The target is a CoA-binding domain-containing protein from Desulfovibrionales, possibly a single domain of it: MIFDESMREALVEAKVIAIIGAKDKAGQPVNMVGTYLIDQGYTVIPVHPIRQNVWGLTTYKSIADIPVHVDIVNVFRASQYCSAHADEVLALKHKPKMFWMQSGIRSQEAGEKLAANGIAVVENKCIMVEHSRLGLENK

The starting binder is a 117-residue nanobody, numbered sequentially rather than by an antibody scheme: DVQLVESGGGVVQPGGSLRLSCVASGYIFRINVMGWYRQAPGKEREKVAHIQRTGFATYADSAKGRFTISRDESKNTVYLQMNSLRPEDTAAYYCRAYFASLSRNYWGQGTLVTVSS

This is the structural model for those sequences.
């Protein structure tokens, strides 16, 4: 369980958010969340093994290819893939402070190994919804 | 509506430099991403560089190390400093502005860059 104050602090301090499973197709939740985060002033970095130019941005095949420090890794991948993405995070030279699994996405295995390495884990929550609920929206 | 006007194109010798500018005007609240694309005769339009409002810039492989993108938020302007120009950089260069809140792109009319001896 993550407390609101810890979540709020992470969202306030974060500058760079990587979105795994990024797609810019209208009507998809990841598009809604991604465009929200871009509009709220985060540097958003799309990650997808196949897609390119998501939101007109350079789209990386893996978080390992991102040339800057990432503060939050936001995951829009089925729960079964989250443990592998946790391994990718743990292999980074400079680890993010938070690994965020979106609504309907949970992985005990990913959560346990990330937490054992000091990385905060959020599961089954929408980062857009929590950001708004915590009063963090730019006006 | 939003208008993008590019300038700074011209004719230059190989190894030379040019600085492109793109000014956005009209009904503007927040431009989340600005960028440069180019299209050589008979070829598809390709991305050269883009920069997020946060200052994070990315480059096509062909531009890395030679081109630098920057933006001035107070002037709604994006720049492309092009150094060590080669004949294969010859193209029409187009400015792009992306508004995330609208999921909408705007394009300029283009400025011609010719690199020849």
């Amino acid at each position: 369980m993550i407390f609101d104050e810890s979540m709020r602090e992470a969202l306030v301090e974060a500058k760079v958010i990587a979105i795994i499973g990024a797609k810019d197709k209208a009507g998809q939740p990841v598009n809604m969340v991604g465009t929200y985060l871009i509009d709220q002033g985060y540097t958003v970095i799309p990650v997808h093994p196949i897609r390119q130019n998501v939101w007109g941005l350079t789209t990386y095949k893996s978080i390992a290819d991102i040339p800057v420090h990432v503060d939050i890794v936001n995951v829009f991948r089925a729960s079964q893939y989250c443990s592998a993405h946790a391994d990718e995070v743990l292999a980074l030279k400079h680890k993010p402070k938070m690994f965020w699994m979106q609504s309907g996405i949970r992985s005990q295995e990913a959560g346990e190994k990330l937490a054992a390495n000091g990385i905060a884990v959020v599961e089954n929550k929408c980062i857009m919804v929590e950001h708004s609920r915590l009063g963090l929206e730019n006006k | 509506d939003v208008q993008l006007v590019e300038s700074g194109g011209g004719v230059v010798q190989p190894g030379g430099s040019l600085r492109l500018s793109c000014v956005a005007s009209g009904y503007i609240f927040r431009i989340n991403v600005m960028g440069w694309y180019r299209q050589a005769p008979g070829k598809e339009r390709e991305k050269v560089a883009h920069i997020q409002r946060t200052g994070f810039a990315t480059y096509a492989d062909s531009a890395k190390g030679r081109f630098t993108i920057s933006r001035d938020e107070s002037k709604n302007t994006v720049y492309l400093q092009m150094n060590s120009l080669r004949p294969e950089d010859t193209a029409a260069y187009y400015c792009r502005a992306y508004f995330a809140s609208l999921s909408r792109n705007y394009w300029g009319q283009g400025t011609l860059v010719t690199v020849s001896s």

The site on the target runs from a helix carrying Thr35, Ile38 and Asp39, across a strand formed by Thr43, Val44 and Ile45, to a loop containing Trp55, Gly56, Leu57 and Thr58. The nanobody's CDR1 meets the helix, CDR2 covers the strand and part of the loop, and CDR3 reaches both loop and helix. All structures and binding effects described here are computed predictions, not experimental measurements.

## Asn32Ala/Thr54Gly/Tyr98Phe

Asn32Ala/Thr54Gly/Tyr98Phe gives a worse predicted binder than the starting design. In CDR1, Asn32 rests against the target's Ile38 and hydrogen bonds to its backbone, whereas alanine makes no lasting contact. In CDR2, Thr54 lies along the target's Gly41, Tyr42 and Thr43 and hydrogen bonds to Thr43, which glycine only grazes. Phe98 in CDR3 keeps the tyrosine's contact with the target's Trp55.

The salt bridge from the binder's Arg30 to the target's Asp39 also disappears. The lost polar contacts are a plausible cause, but this mutant cannot separate the three substitutions, and none is kept.

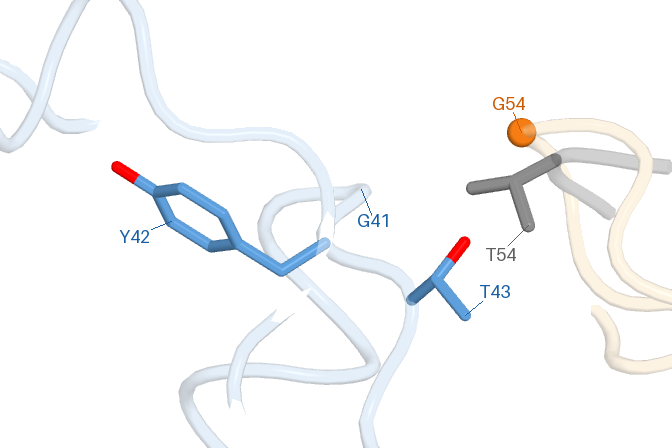
Thr54Gly beside the target's Gly41, Tyr42 and Thr43, with the old side chain in gray, the new in orange and target residues in blue. Throughout, dashed lines are the polar contacts of just the one model drawn; the text follows the consensus of the predictions, so the two can differ.

## Ser101Asp

With Ser101Asp in place, the target is predicted to be engaged far worse than by the starting design. Ser101, in CDR3, brushes the target's Asp39, and the mutant cannot be placed reliably on the target. A likely reason is repulsion between the new carboxylate and Asp39, which also serves as the salt-bridge partner of the binder's Arg30. Serine stays.

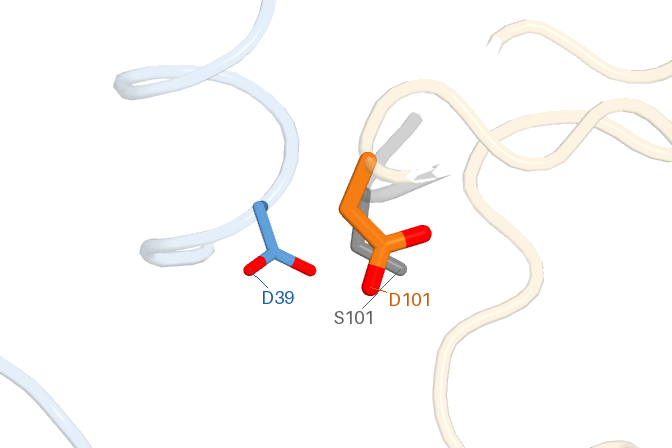
Ser101Asp near the target's Asp39, with the mutant laid onto the earlier design's pose.

## Tyr98Phe

Once Tyr98Phe alone is in the sequence, predicted affinity is higher. Either ring sits against the target's Trp55, so the aromatic contact survives removal of the hydroxyl. The binder's Arg30 gains a hydrogen bond to the backbone of the target's Asp39, and its Ala100 now touches that residue too.

A less polar ring may let CDR3 settle more comfortably by the helix. This mutant becomes the running best, and it suggests that the first mutant's loss came from position 32, position 54 or both.

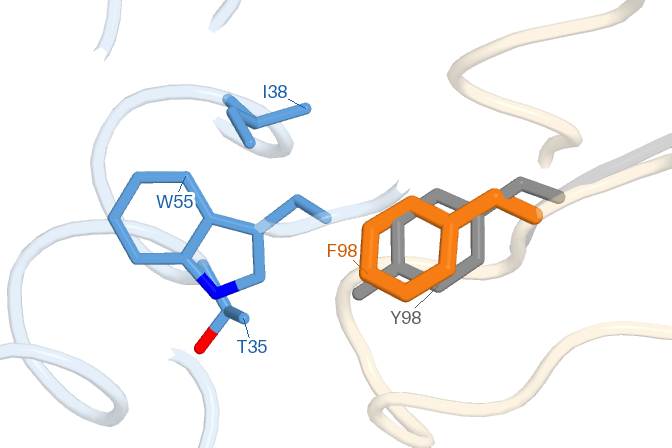
Tyr98Phe with the target's Thr35, Ile38 and Trp55.

## Ala100Gln

In the Ala100Gln mutant, modelled recognition of the target is far poorer. The methyl group of Ala100 in CDR3 nestles against Thr35, Ile38 and Asp39 on the target's helix. With glutamine, no dependable binding arrangement emerges. The longer, polar side chain probably has no room in such a close fit, so alanine is retained.

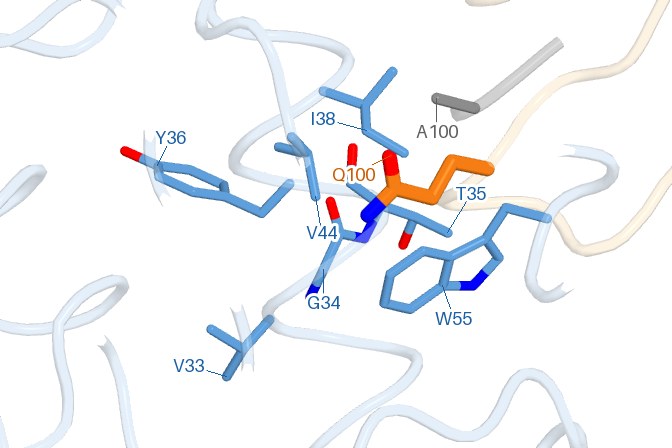
Ala100Gln among target residues including Thr35, Ile38 and Trp55, with the mutant laid onto the earlier design's pose.

## Asn32His

Asn32His makes a worse binder in the prediction. In the running best, Asn32 touches the target's Ile38 and hydrogen bonds to Asp39, and histidine does the same. The losses lie elsewhere: the binder's Thr54 leaves the target's Tyr42, and its Arg96 loses a hydrogen bond to the backbone of Trp55. The bulkier ring may preserve its own contacts by nudging the other loops out of place. Asparagine stays.

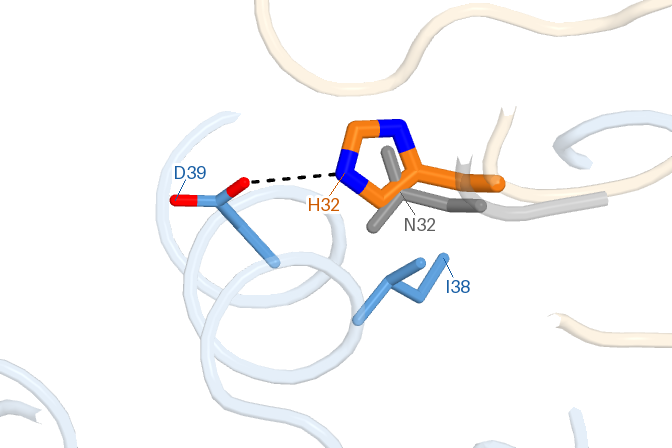
Asn32His next to the target's Ile38 and Asp39.

## His50Val

With His50Val, the mutant is expected to engage the target better than the running best does. His50 in CDR2 leans on the target's Leu57 and hydrogen bonds to both the backbone and side chain of its Thr58. Valine only skims Gly56 and Leu57. The binder's own Thr58 now hydrogen bonds to the target's Thr58, while its Lys47 loses a backbone bond to Gly56 and its Thr54 loses touch with Tyr42.

The contacts alone do not explain the gain. Burying a histidine carries a desolvation cost that its hydrogen bonds may not repay, and a small hydrophobic residue would avoid it. Val50 is carried forward.

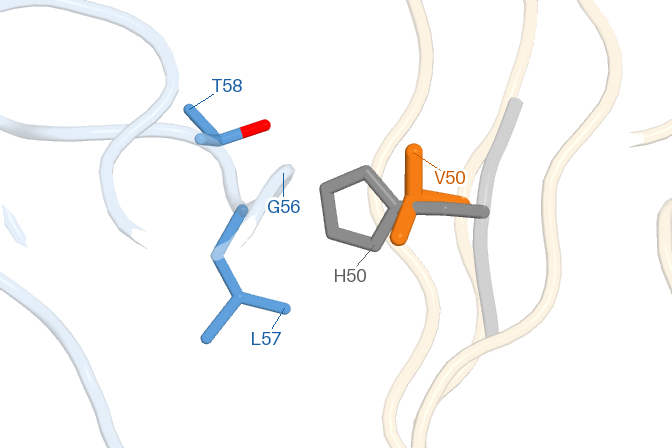
His50Val facing the target's Gly56, Leu57 and Thr58.

## Phe29Tyr/Phe99Leu/Leu102Ile

Adding Phe29Tyr/Phe99Leu/Leu102Ile raises the computed affinity. Position 29 is in CDR1, and positions 99 and 102 are in CDR3. None makes sustained contact with the target before or after, so the contacts offer no explanation. An effect on loop shape is possible, but no single substitution can take the credit. All three join the running best.

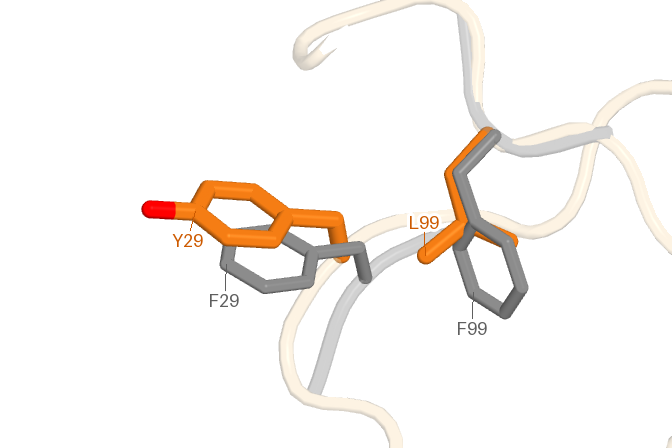
Phe29Tyr and Phe99Leu, with no target residue close enough to be drawn.

## Arg30Pro/Phe98His/Ser103Arg

The Arg30Pro/Phe98His/Ser103Arg mutant is predicted to recognize the target far less well, and its placement is uncertain. Proline in CDR1 cannot supply Arg30's salt bridge and backbone hydrogen bond to the target's Asp39. In CDR3, histidine puts a more polar ring where Phe98 meets the target's Thr35 and Trp55. Arginine adds bulk and charge where Ser103 lightly touches the target's Asn31 and Thr35. Any of these could be harmful, and all are dropped.

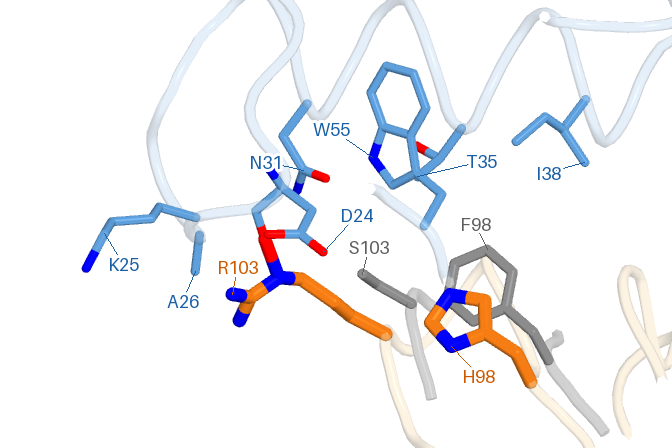
Ser103Arg and Phe98His with nearby target residues, including Asn31, Thr35 and Trp55.

## Thr58Tyr

Thr58Tyr yields a far worse predicted binder. The binder's Thr58, in CDR2, both touches and hydrogen bonds to the target's Thr58. Tyrosine keeps the touch but loses the bond. Its hydroxyl sits at the end of a long, rigid ring, probably too far out to reach the same partner. The running best keeps threonine.

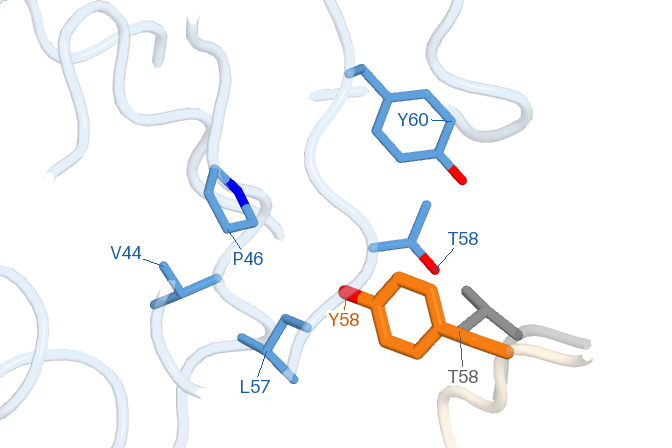
The binder's Thr58Tyr with target residues including Leu57, Thr58 and Tyr60.

## Thr54Val

With Thr54Val in place, modelled engagement is worse than for the running best. Here Thr54 lies against the target's Tyr42 and Thr43 and hydrogen bonds to Thr43. Valine contacts Gly41 and Thr43 but cannot form that bond. Since the two side chains are nearly the same shape, the hydroxyl appears to be what matters, consistent with the earlier mutant containing Thr54Gly. Valine is not kept.

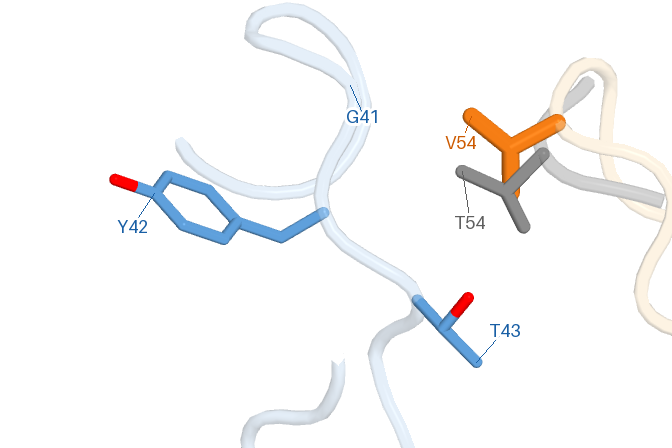
Thr54Val alongside the target's Gly41, Tyr42 and Thr43.

## Phe56Tyr/Phe98Tyr/Asn105Met

Once Phe56Tyr/Phe98Tyr/Asn105Met is introduced, expected affinity is far lower. Tyr56 in CDR2 covers the same target residues as phenylalanine: Thr43, Ile45 and Val68. Tyr98 holds on to the target's Trp55 but loses Thr35. Met105 in CDR3 grazes the target's Gly56, where asparagine had no regular contact, and the binder's Arg96 loses its bond to the Trp55 backbone.

Restoring Tyr98 undoes an earlier gain and probably contributes, though the share of each substitution is unknown. The running best is unchanged.

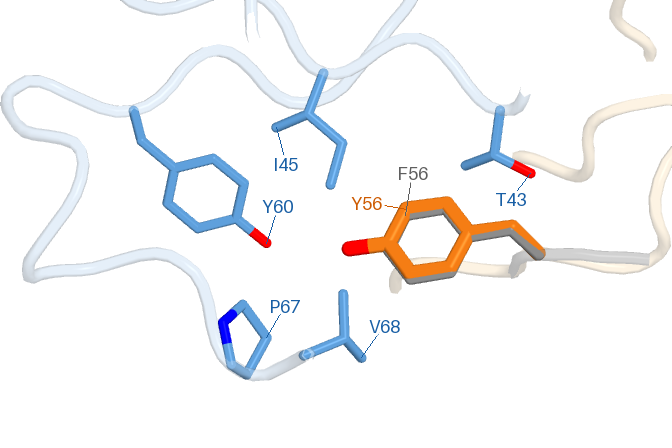
Phe56Tyr with target residues including Thr43, Ile45 and Val68.

## Gln52Leu

In the Gln52Leu mutant, predicted recognition is far poorer. Gln52 in CDR2 fits against the target's Thr43 and Leu57 while its amide hydrogen bonds to the backbone of Val44. Leucine reproduces the packing without the bond, and the binder's Thr54 also loses its packing against Thr43. Covering a strand's backbone without offering it a polar partner is likely to be costly. Glutamine remains.

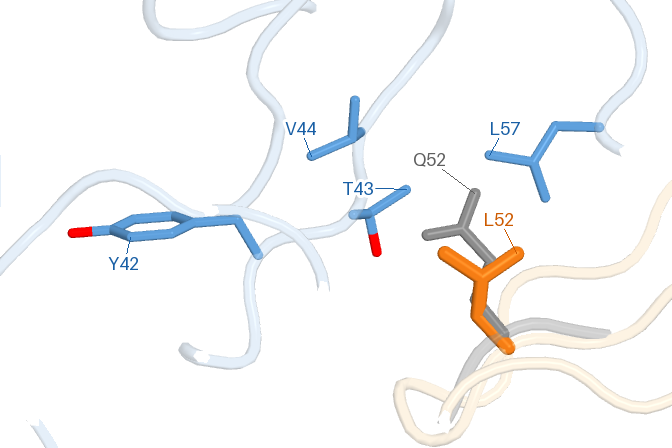
Gln52Leu with the target's Tyr42, Thr43, Val44 and Leu57.

## Phe56Asn

Phe56Asn produces a far worse binder in the model. The ring of Phe56 spans the target's Thr43, Ile45 and Val68, while asparagine reaches only Thr43. A short polar side chain leaves the hydrophobic Ile45 and Val68 uncovered, which probably accounts for the loss. Phenylalanine is retained.

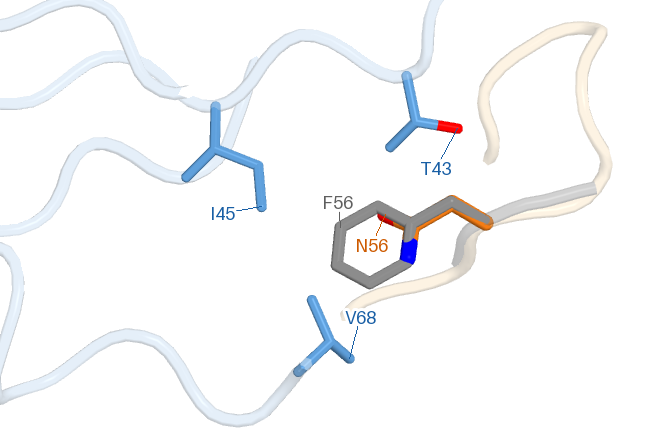
Phe56Asn facing the target's Thr43, Ile45 and Val68.

## Arg96Thr

With Arg96Thr, the target is predicted to be held far less well than by the running best. Arg96 extends from CDR3 to lie against the target's Gly56 and hydrogen bond to the backbone of Trp55. The much shorter threonine makes no stable contact, and the nanobody shifts on the target. The binder's Asn32 loses its bond to Asp39, and its Thr54 no longer nestles against Thr43. Arginine seems to set the orientation for all three loops, and it stays.

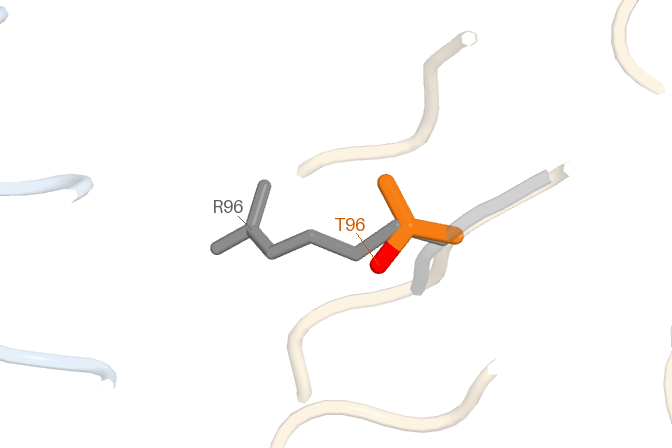
Arg96Thr with the old binder laid onto the new pose, where no target residue is close enough to be drawn.

## Phe56Asn/Thr58Gln/Phe98Val

With Phe56Asn/Thr58Gln/Phe98Val in the sequence, computed affinity is far lower, and no trustworthy complex emerges. The mutant removes the ring covering the target's Ile45 and Val68, lengthens the side chain that bonds to the target's Thr58, and removes the ring beside its Thr35 and Trp55. Phe56Asn was already very damaging alone, so little can be concluded about the other two. None is adopted.

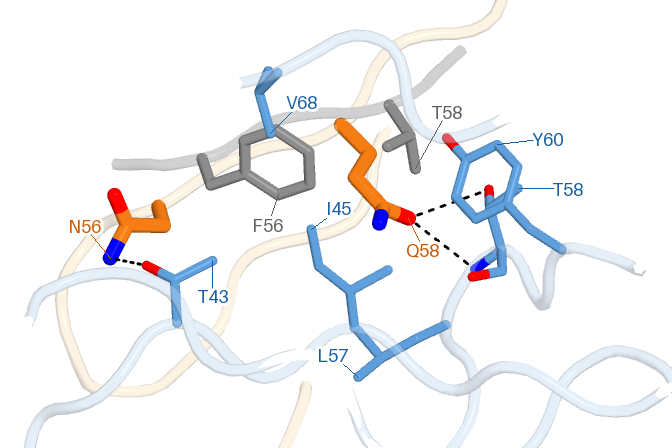
Phe56Asn and Thr58Gln with target residues including Ile45, Thr58 and Val68.

## What this target wants

The best design overall carries Phe29Tyr/His50Val/Tyr98Phe/Phe99Leu/Leu102Ile. It is predicted to bind far better than the start, with a confidently modelled interface.

Its sequence is: DVQLVESGGGVVQPGGSLRLSCVASGYIYRINVMGWYRQAPGKEREKVAVIQRTGFATYADSAKGRFTISRDESKNTVYLQMNSLRPEDTAAYYCRAFLASISRNYWGQGTLVTVSS

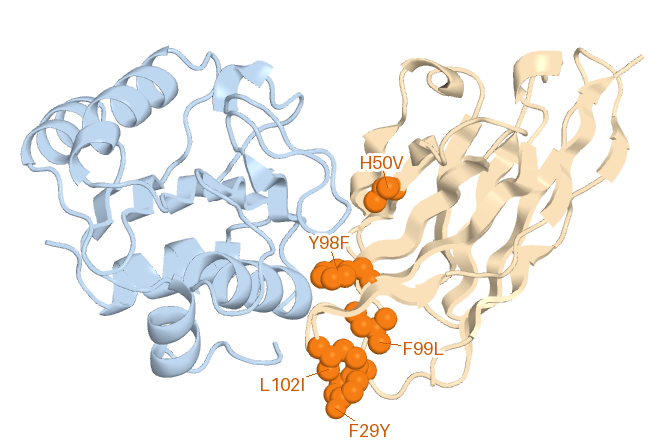
The final complex, with the target in pale blue, the binder in pale orange and side chains that differ from the start as orange spheres.

The predictions favor polar side chains of the right reach at a few binder positions: Gln52 for the target's Val44 backbone, Thr54 for Thr43, Thr58 for the target's Thr58, and Arg96 for the Trp55 backbone. Asn32 and Arg30 attend to the target's Asp39, although Arg30 is never tested alone.

They also favor phenylalanine at binder position 56, over the target's Ile45 and Val68, and at 98, against Thr35 and Trp55. Small nonpolar residues suit position 50 by the target's loop and position 100 by its helix. The changes to avoid, on these predictions, are negative charge near the target's Asp39, extra bulk at binder positions 32, 58 and 100, a short polar residue at 56, and swaps that keep the packing but give up the hydrogen bond at 52 or 54.